# Mutations in a minibinder against a DUF302 domain-containing protein

The target was a DUF302 domain-containing protein from *Sulfobacillus benefaciens*.

Target sequence: MRGRGCKGMDKPFVVYEVPANPDIAVDQLTSVITSRKLVQYLVVNHRRDMTDNGVVDPPWAYTVIFGNPGAGAKFMATSPRVVSDLPVRIGIHGDAHRSVLVYHRMEHLLGLHDERLLVAGKAVDQLVEDLCQTVGGQVLEDELQ

Starting binder sequence: SDLTPKELLEFMIKLVSKQLEEAKKEGGSEKLIKLLEKFKERLEKLLNSKKPATYDEVEKVHDDFAYDYFFGIEPKDASEAQLNMLHDIGKALN

Folding the sequences together gives this model.
């Protein structure tokens, strides 16, 4: 018999590997986000920003910030404080050969604010899983300890 | 929760039936009514199956509904009662 209730809460992060460098991975991800008619709010280019501020050998990394305003409205009507953790953010980091896509499991994160949002967080996780898999991502079950 | 899959299905069908009745009475959107009908129909199919449903099968039906609700129903057509139903079912699944 399956143990219920704590599956998503034990792994607060979801990690995917994509066989493309971060510049390619971010372009693929943002293209899929747009094709799914999600709203892309911001892409933070960490390497560029760090280089501009004098960092030598900065990481090759992005943060992609996107969402669905209609879904967000329902989440915030339930618990306004979730605004601190919305919209969804996917981090991308890697090298010339591969990228790692990482995000905070939304069942876990939204559930920390309000248990009524556990199911909403799970729904968002299904959406993000589809995005990551569409860009060729393979989940890394044990990447983070 | 201590509910068996059968008891869980019966509980869920009761809640969905109430929300479906309220949506029809209040003139809820056609999309919402169809989604609630699909949810109820899938739950009834599991309840009436010759093989006893598993928790995973019940959870999948719930998760599919939640996904379609949160991403497919416009905010003006959503209500606190529907969100409370989703919460109550989620709690029972855990």
């Amino acid at each position: 018999m399956r143990g219920r209730g704590c599956k998503g809460m034990d792994k607060p992060f979801v990690v995917y590997e994509v066989p493309a460098n971060p510049d390619i991975a971010v372009d693929q991800l943002t293209s899929v986000i747009t094709s799914r008619k999600l709203v892309q709010y911001l892409v933070v280019n960490h390497r560029r920003d760090m280089t501009d501020n004098g960092v030598v050998d900065p990481p090759w990394a992005y943060t992609v910030i996107f969402g669905n305003p209609g879904a967000g409205a329902k989440f915030m009507a339930t618990s306004p404080r979730v605004v601190s953790d919305l919209p969804v953010r996917i981090g991308i980091h890697g090298d010339a050969h591969r990228s790692v896509l990482v995000y905070h499991r939304m069942e876990h994160l939204l559930g920390l604010h309000d248990e009524r949002l556990l199911v909403a967080g799970k729904a968002v996780d299904q959406l993000v899983e589809d995005l990551c898999q569409t860009v060729g991502g393979q989940v890394l079950e044990d990447e983070l300890q | 929760s201590d509910l068996t899959p059968k008891e869980l299905l019966e509980f869920m069908i009761k809640l969905v039936s109430k929300q479906l009745e309220e949506a029809k009475k209040e003139g809820g959107s056609e999309k919402l009514i169809k989604l609630l009908e699909k949810f109820k129909e899938r739950l009834e199919k599991l309840l009436n199956s010759k093989k006893p449903a598993t928790y995973d099968e019940v959870e999948k039906v719930h998760d599919d509904f939640a996904y379609d609700y949160f991403f497919g129903i416009e905010p003006k057509d959503a209500s606190e009662a529907q969100l409370n139903m989703l919460h109550d079912i989620g709690k029972a699944l855990n």

All structures and outcomes described here are computational predictions, and none was tested by experiment.

## Design 1: D63E, A66W

With D to E at position 63 and A to W at position 66 in place, the binder was predicted to greatly underperform the starting sequence, which served as the template. In helix 3, D63 had formed a salt bridge with target K122, whereas E63 paired with target R36. Where alanine had made little contact, W66 pressed against target A123 and L127 and hydrogen-bonded to target Q126. The binder shifted, possibly to accommodate the indole, and its E59 also lost target K122.

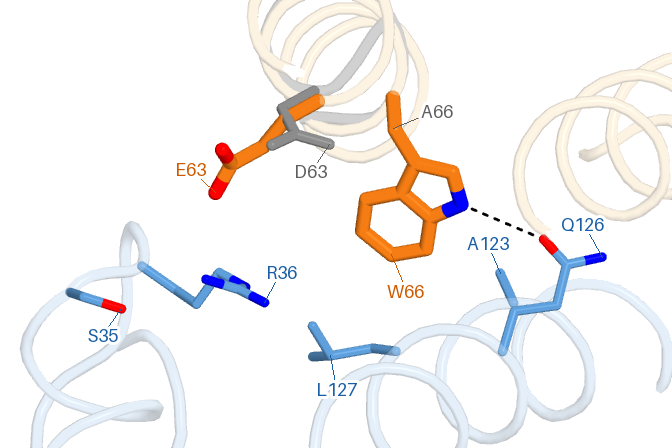
Mutations at positions 63 and 66 near target S35, R36, A123, Q126 and L127, with the template overlaid on the new pose (old side chains gray, new orange, target blue). These views use one predicted model apiece and draw its polar contacts as dashes; the discussion ignores those that don't recur across predictions.

## Design 2: Y67E, P75I

When introduced into this binder, Y to E at position 67 and P to I at position 75 impaired predicted binding. Y67 in helix 3 had covered target A123, Q126 and L127, but glutamate offered only a hydrogen bond to Q126. In the following loop, I75 exchanged target G70 for K74. Lost nonpolar coverage or a looser loop could have been responsible.

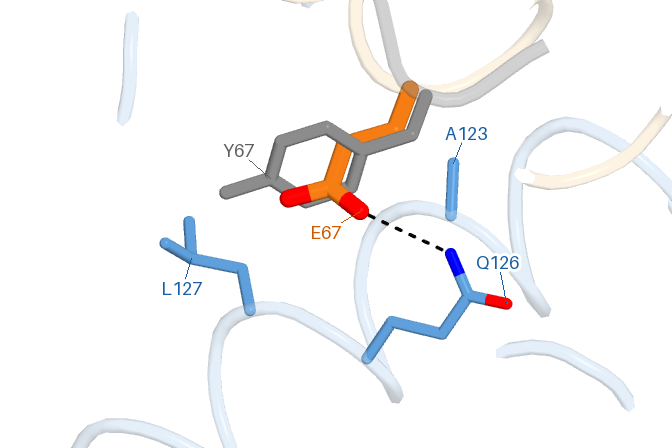
Y to E at position 67, beside target A123, Q126 and L127.

## Design 3: I73R, L86F

Predicted affinity after I to R at position 73 and L to F at position 86 stood below that of the template. F86 in helix 4 made fuller contact with target V119. However, loop residue 73 lost its backbone hydrogen bond to target K74, which bonded to binder Y69 and P75 instead, and P75 left target G70 and A73. This rearrangement may have outweighed the added packing.

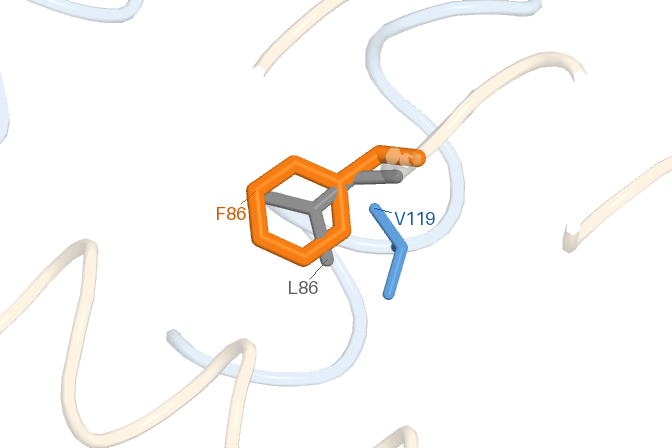
L to F at position 86, beside target V119.

## Design 4: D63E, L83F

The variant with D to E at position 63 and L to F at position 83 probably stayed level with the template in modelled affinity. E63 kept the salt bridge to target K122, pointing to tryptophan as the likelier problem in design 1. F83 in helix 4 reached target T78, R116 and L117, where leucine had only grazed T78, but brought no evident benefit. Neither mutation was kept.

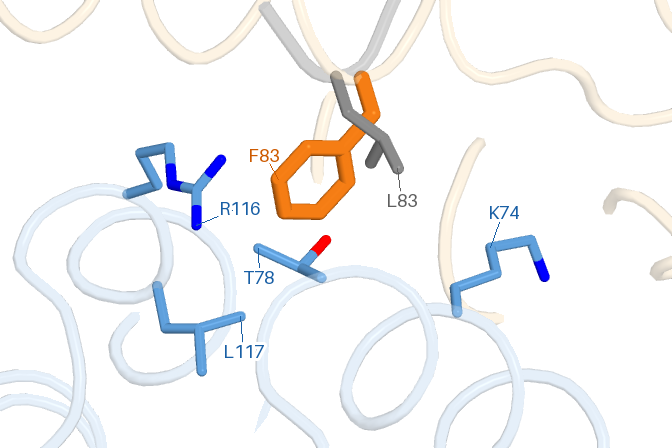
L to F at position 83, among target K74, T78, R116 and L117.

## Design 5: L3M, Y67D

With L to M at position 3 and Y to D at position 67 in place, the binder was predicted to fall far short of the template. The complex could not be modelled reliably, so the new contacts were unknown. Because binder L3 lay outside the interface, the likelier cause was a short, charged aspartate replacing the ring that had covered target A123 and L127.

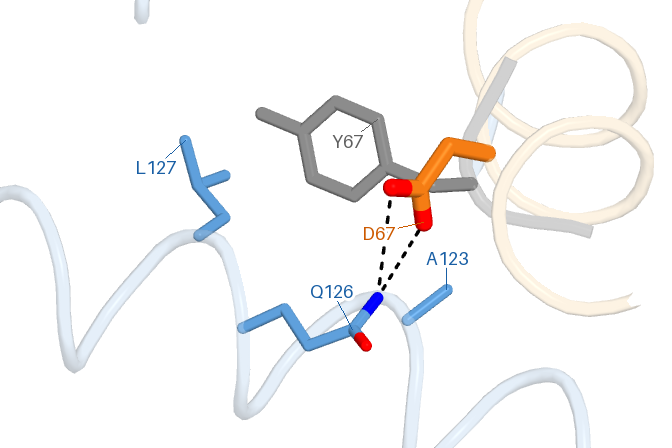
Y to D at position 67, with target A123, Q126 and L127.

## Design 6: E59W, F71R

Introducing E to W at position 59 and F to R at position 71 severely impaired predicted binding, and no dependable pose emerged. In helix 3, F71 had nestled among target N68, A71, A123, V124 and L127, a mostly nonpolar site where burying arginine would be costly. W59 also removed the charge that had paired with target R2 and K122, so both mutations may have contributed.

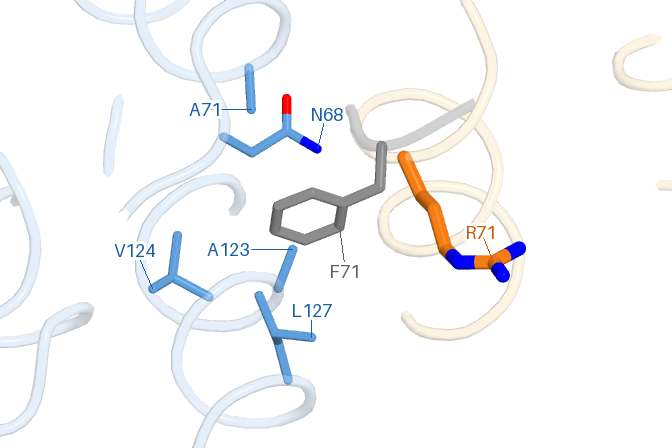
F to R at position 71, overlaid on the template pose, with target N68, A71, A123, V124 and L127.

## Design 7: D56Q, I73P, H87S

Computed affinity after D to Q at position 56, I to P at position 73 and H to S at position 87 was lower than the template's. Binder D56 had contributed little contact. Proline, which lacks an amide hydrogen and constrains the backbone, lost the loop's hydrogen bond to target K74, as arginine had. The small S87 in helix 4 retained target R116 but no longer reached E115. Either loss could have mattered.

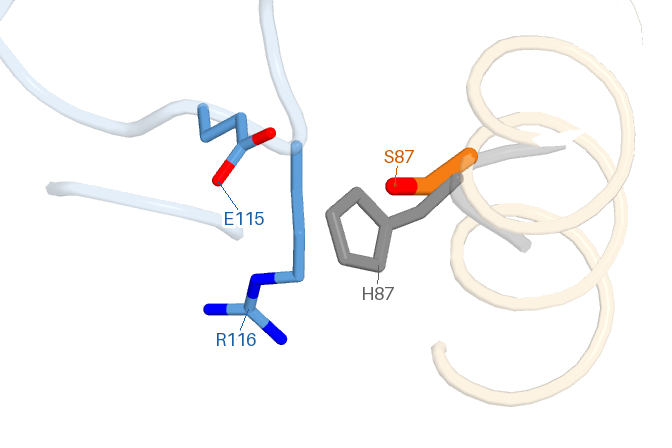
H to S at position 87, beside target E115 and R116.

## Design 8: H87R, A92D

The variant with H to R at position 87 and A to D at position 92 probably sank below the template in predicted affinity. Like serine, R87 kept target R116 and lost E115, suggesting that histidine fitted this pair better. D92 made no lasting target contact, although aspartate may have destabilized helix 4.

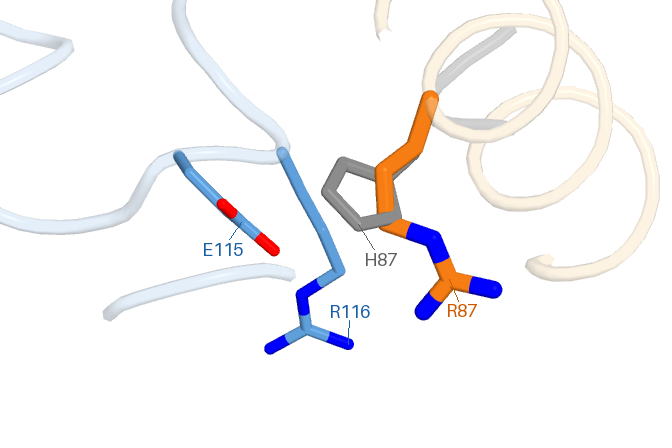
H to R at position 87, beside target E115 and R116.

## Design 9: Y69W, F70I, A92I

With Y to W at position 69, F to I at position 70 and A to I at position 92, the binder was predicted to underperform the template. In helix 3, W69 only brushed target K74, against which tyrosine had rested. I70 kept its backbone hydrogen bond but traded packing against target K74 and V119 for A123, while I92 stayed off the interface. Binder F71 and P75 also lost contacts, suggesting that the original aromatic pair seated this segment better.

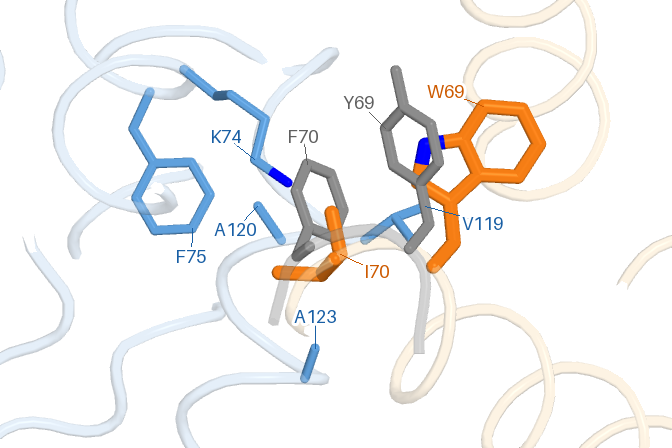
Mutations at positions 69 and 70, among target K74, F75, V119, A120 and A123.

## Design 10: L8A, E59Q, E74Q

Together, L to A at position 8 and E to Q at positions 59 and 74 had essentially no effect on predicted binding and were not kept. Binder positions 8 and 74 made marginal contact at most. Q59 gave up salt bridges to target R2 and K122, which may have been worth little because water competes for exposed charges.

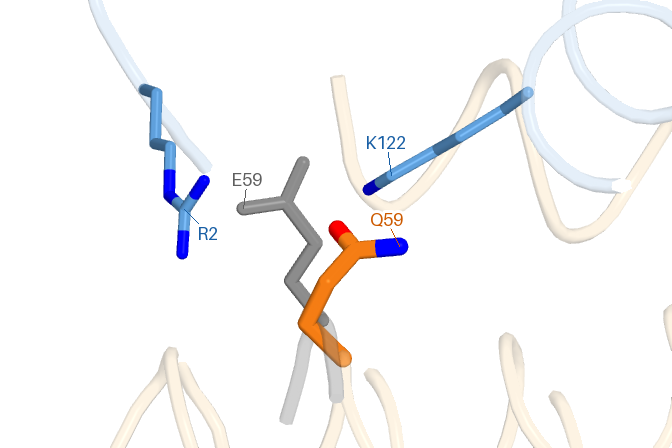
E to Q at position 59, near target R2 and K122.

## Design 11: Y55Q, L86V

Modelled affinity after Y to Q at position 55 and L to V at position 86 stood level with that of the template, which was retained. Q55 in helix 3 lost contact with target M1, and V86, like leucine, only skimmed target V119. Gains elsewhere, including a hydrogen bond from binder H87 to target T78, may have balanced losses such as binder F70's contact with target V119.

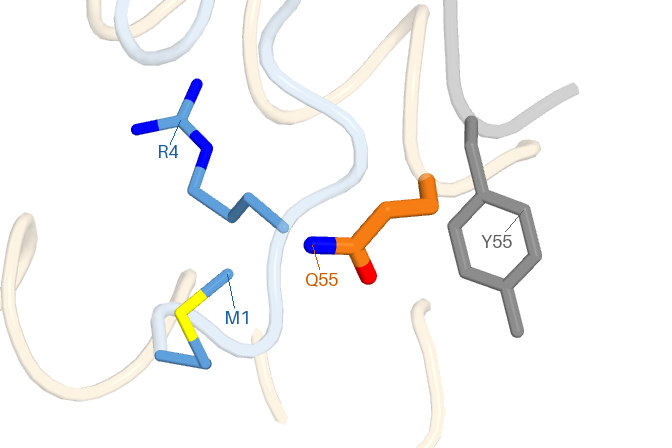
Y to Q at position 55, near target M1 and R4.

## Design 12: A66F, P75I

The variant with A to F at position 66 and P to I at position 75 probably fell far below the template in predicted affinity, and it could not be placed with confidence. Binder A66 had lain close to target V119 and A123. As with tryptophan, there may have been too little room for a ring, although I75 had also appeared in the unfavorable design 2.

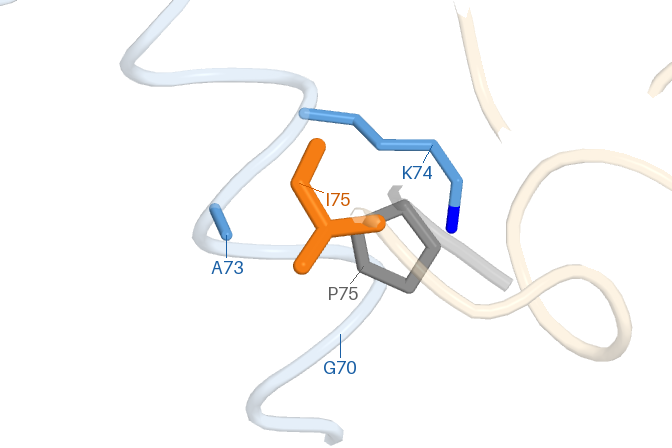
P to I at position 75, with target G70, A73 and K74.

## Design 13: D2K, A53P, E74D

With D to K at position 2, A to P at position 53 and E to D at position 74, the binder was predicted to match the template. All three lay in loops, and only a glancing contact between binder E74 and target K74 disappeared. The template stayed unchanged.

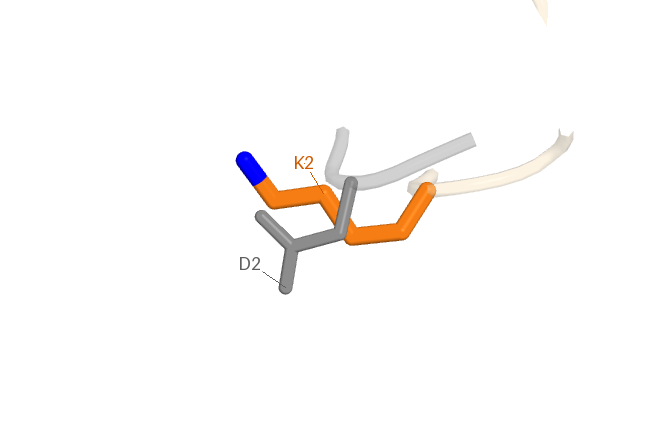
D to K at position 2, with no target residue nearby.

## Design 14: L8V, Y67Q

When introduced together, L to V at position 8 and Y to Q at position 67 improved predicted binding, and this design became the template. V8 in helix 1 made no persistent target contact. Q67 gave up tyrosine's wider packing but stayed against target A123 and hydrogen-bonded to its backbone, while binder D63 gained a hydrogen bond to target Q126. A neutral amide can donate to a backbone carbonyl, which may explain why glutamine fared better here than either carboxylate.

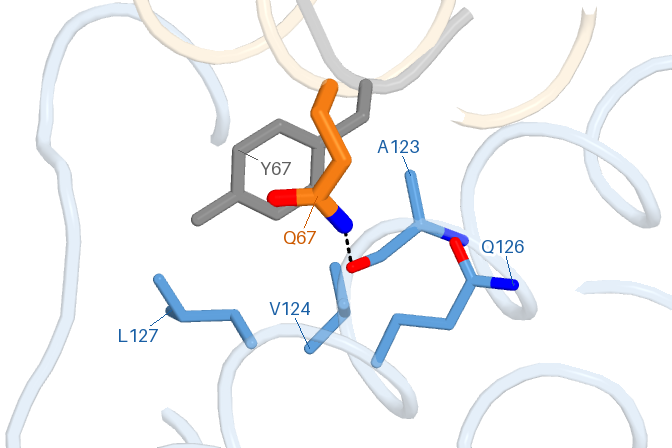
Y to Q at position 67, beside target A123, V124, Q126 and L127.

## Design 15: E59R, E80R

Predicted affinity after E to R at positions 59 and 80 stood far below that of the new template. There, E59 in helix 3 had paired with target K122, and E80 in helix 4 with target R116. Both salt bridges gave way to closely spaced positive charges. Since neutralizing position 59 had been tolerated, repulsion or the lost pairing at position 80 probably accounted for the drop.

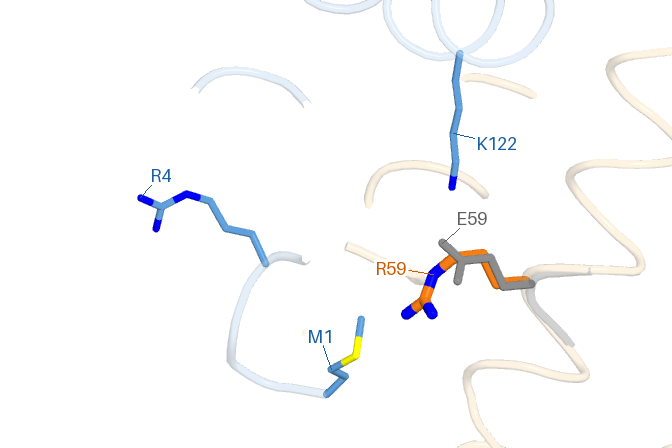
E to R at position 59, near target M1, R4 and K122.

## Design 16: D88E, G90S

The variant with D to E at position 88 and G to S at position 90 probably rose above the template in computed affinity, and both mutations were carried forward. Neither position engaged the target before or after, and a gained contact between binder N94 and target G5 explained little. Both replacements favor helices more than the originals, so they may have steadied helix 4.

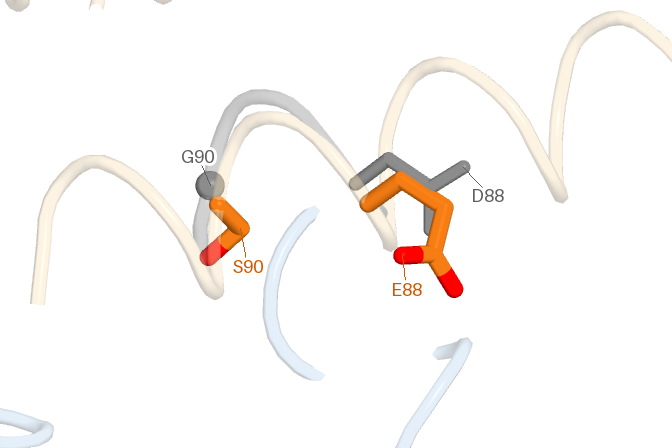
D to E at position 88 and G to S at position 90, with no target residue nearby.

## Design 17: P75T, N94F

With P to T at position 75 and N to F at position 94 in place, the binder was predicted to underperform the template. T75 replaced proline's packing against target G70 with a hydrogen bond to its backbone, and the terminal F94 touched target K122 as well as G5. Binder D56 lost a salt bridge to target R4. That loss, or greater loop flexibility, may have outweighed the new contacts.

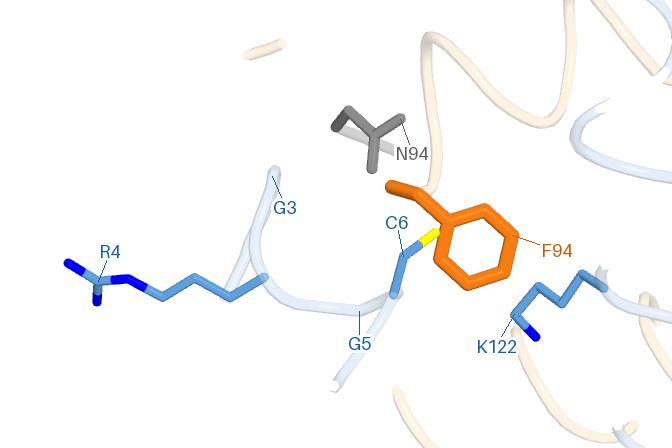
N to F at position 94, near target G3, R4, G5, C6 and K122.

## Design 18: D2N, Q82V, L86M

Introducing D to N at position 2, Q to V at position 82 and L to M at position 86 improved predicted binding, and all three were kept. Only M86 met the target, resting on V119 as leucine had in the template, while binder N94 lost target G5. Flexible methionine may have fitted more comfortably, but the contacts did not explain the gain.

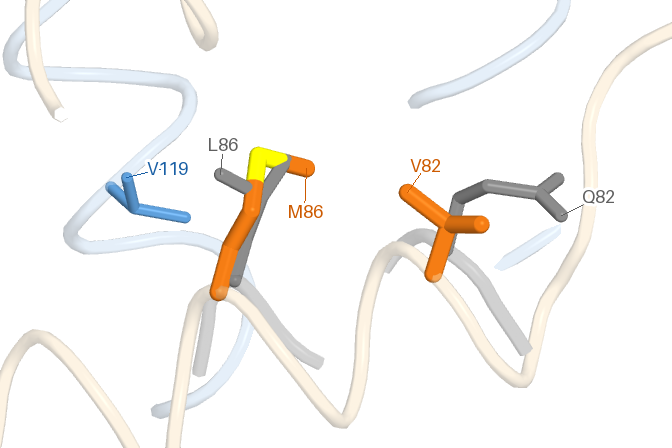
L to M at position 86 and Q to V at position 82, with target V119.

## The final binder and the target's preferences

Design 18 was the best overall, with a confidently modelled interface and predicted binding far better than that of the starting sequence. It combined the mutations from designs 14, 16 and 18.

Final binder sequence: SNLTPKEVLEFMIKLVSKQLEEAKKEGGSEKLIKLLEKFKERLEKLLNSKKPATYDEVEKVHDDFAQDYFFGIEPKDASEAVLNMMHEISKALN

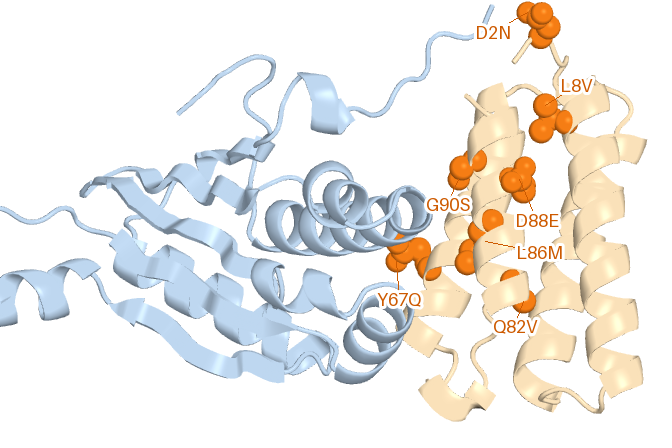
The final complex, with the target pale blue, the binder pale orange and mutated side chains as orange spheres.

The predictions favored a nonpolar center, with binder F70 against target F75, V119 and A120, and binder F71 against target A71, A123, V124 and L127. Beside it, they favored a small residue at position 66 and a neutral hydrogen-bond donor, glutamine, at 67. Binder Y69, I73 and P75 held the target surface from G70 to K74, while binder M86 and H87 covered target V119, E115 and R116. Around the edge, acidic binder residues 56, 59, 63 and 80 complemented target R2, R4, K122 and R116, although glutamine was tolerated at 59. More helix-compatible residues at 88 and 90 also appeared useful.

The predictions disfavored designs with bulky rings at binder position 66, acids at 67, arginine at 71, positive charges at 59 and 80 together, or replacements of the Y69 and F70 pair, I73, P75 or H87. Because every design combined mutations, these preferences for individual positions remained inferences.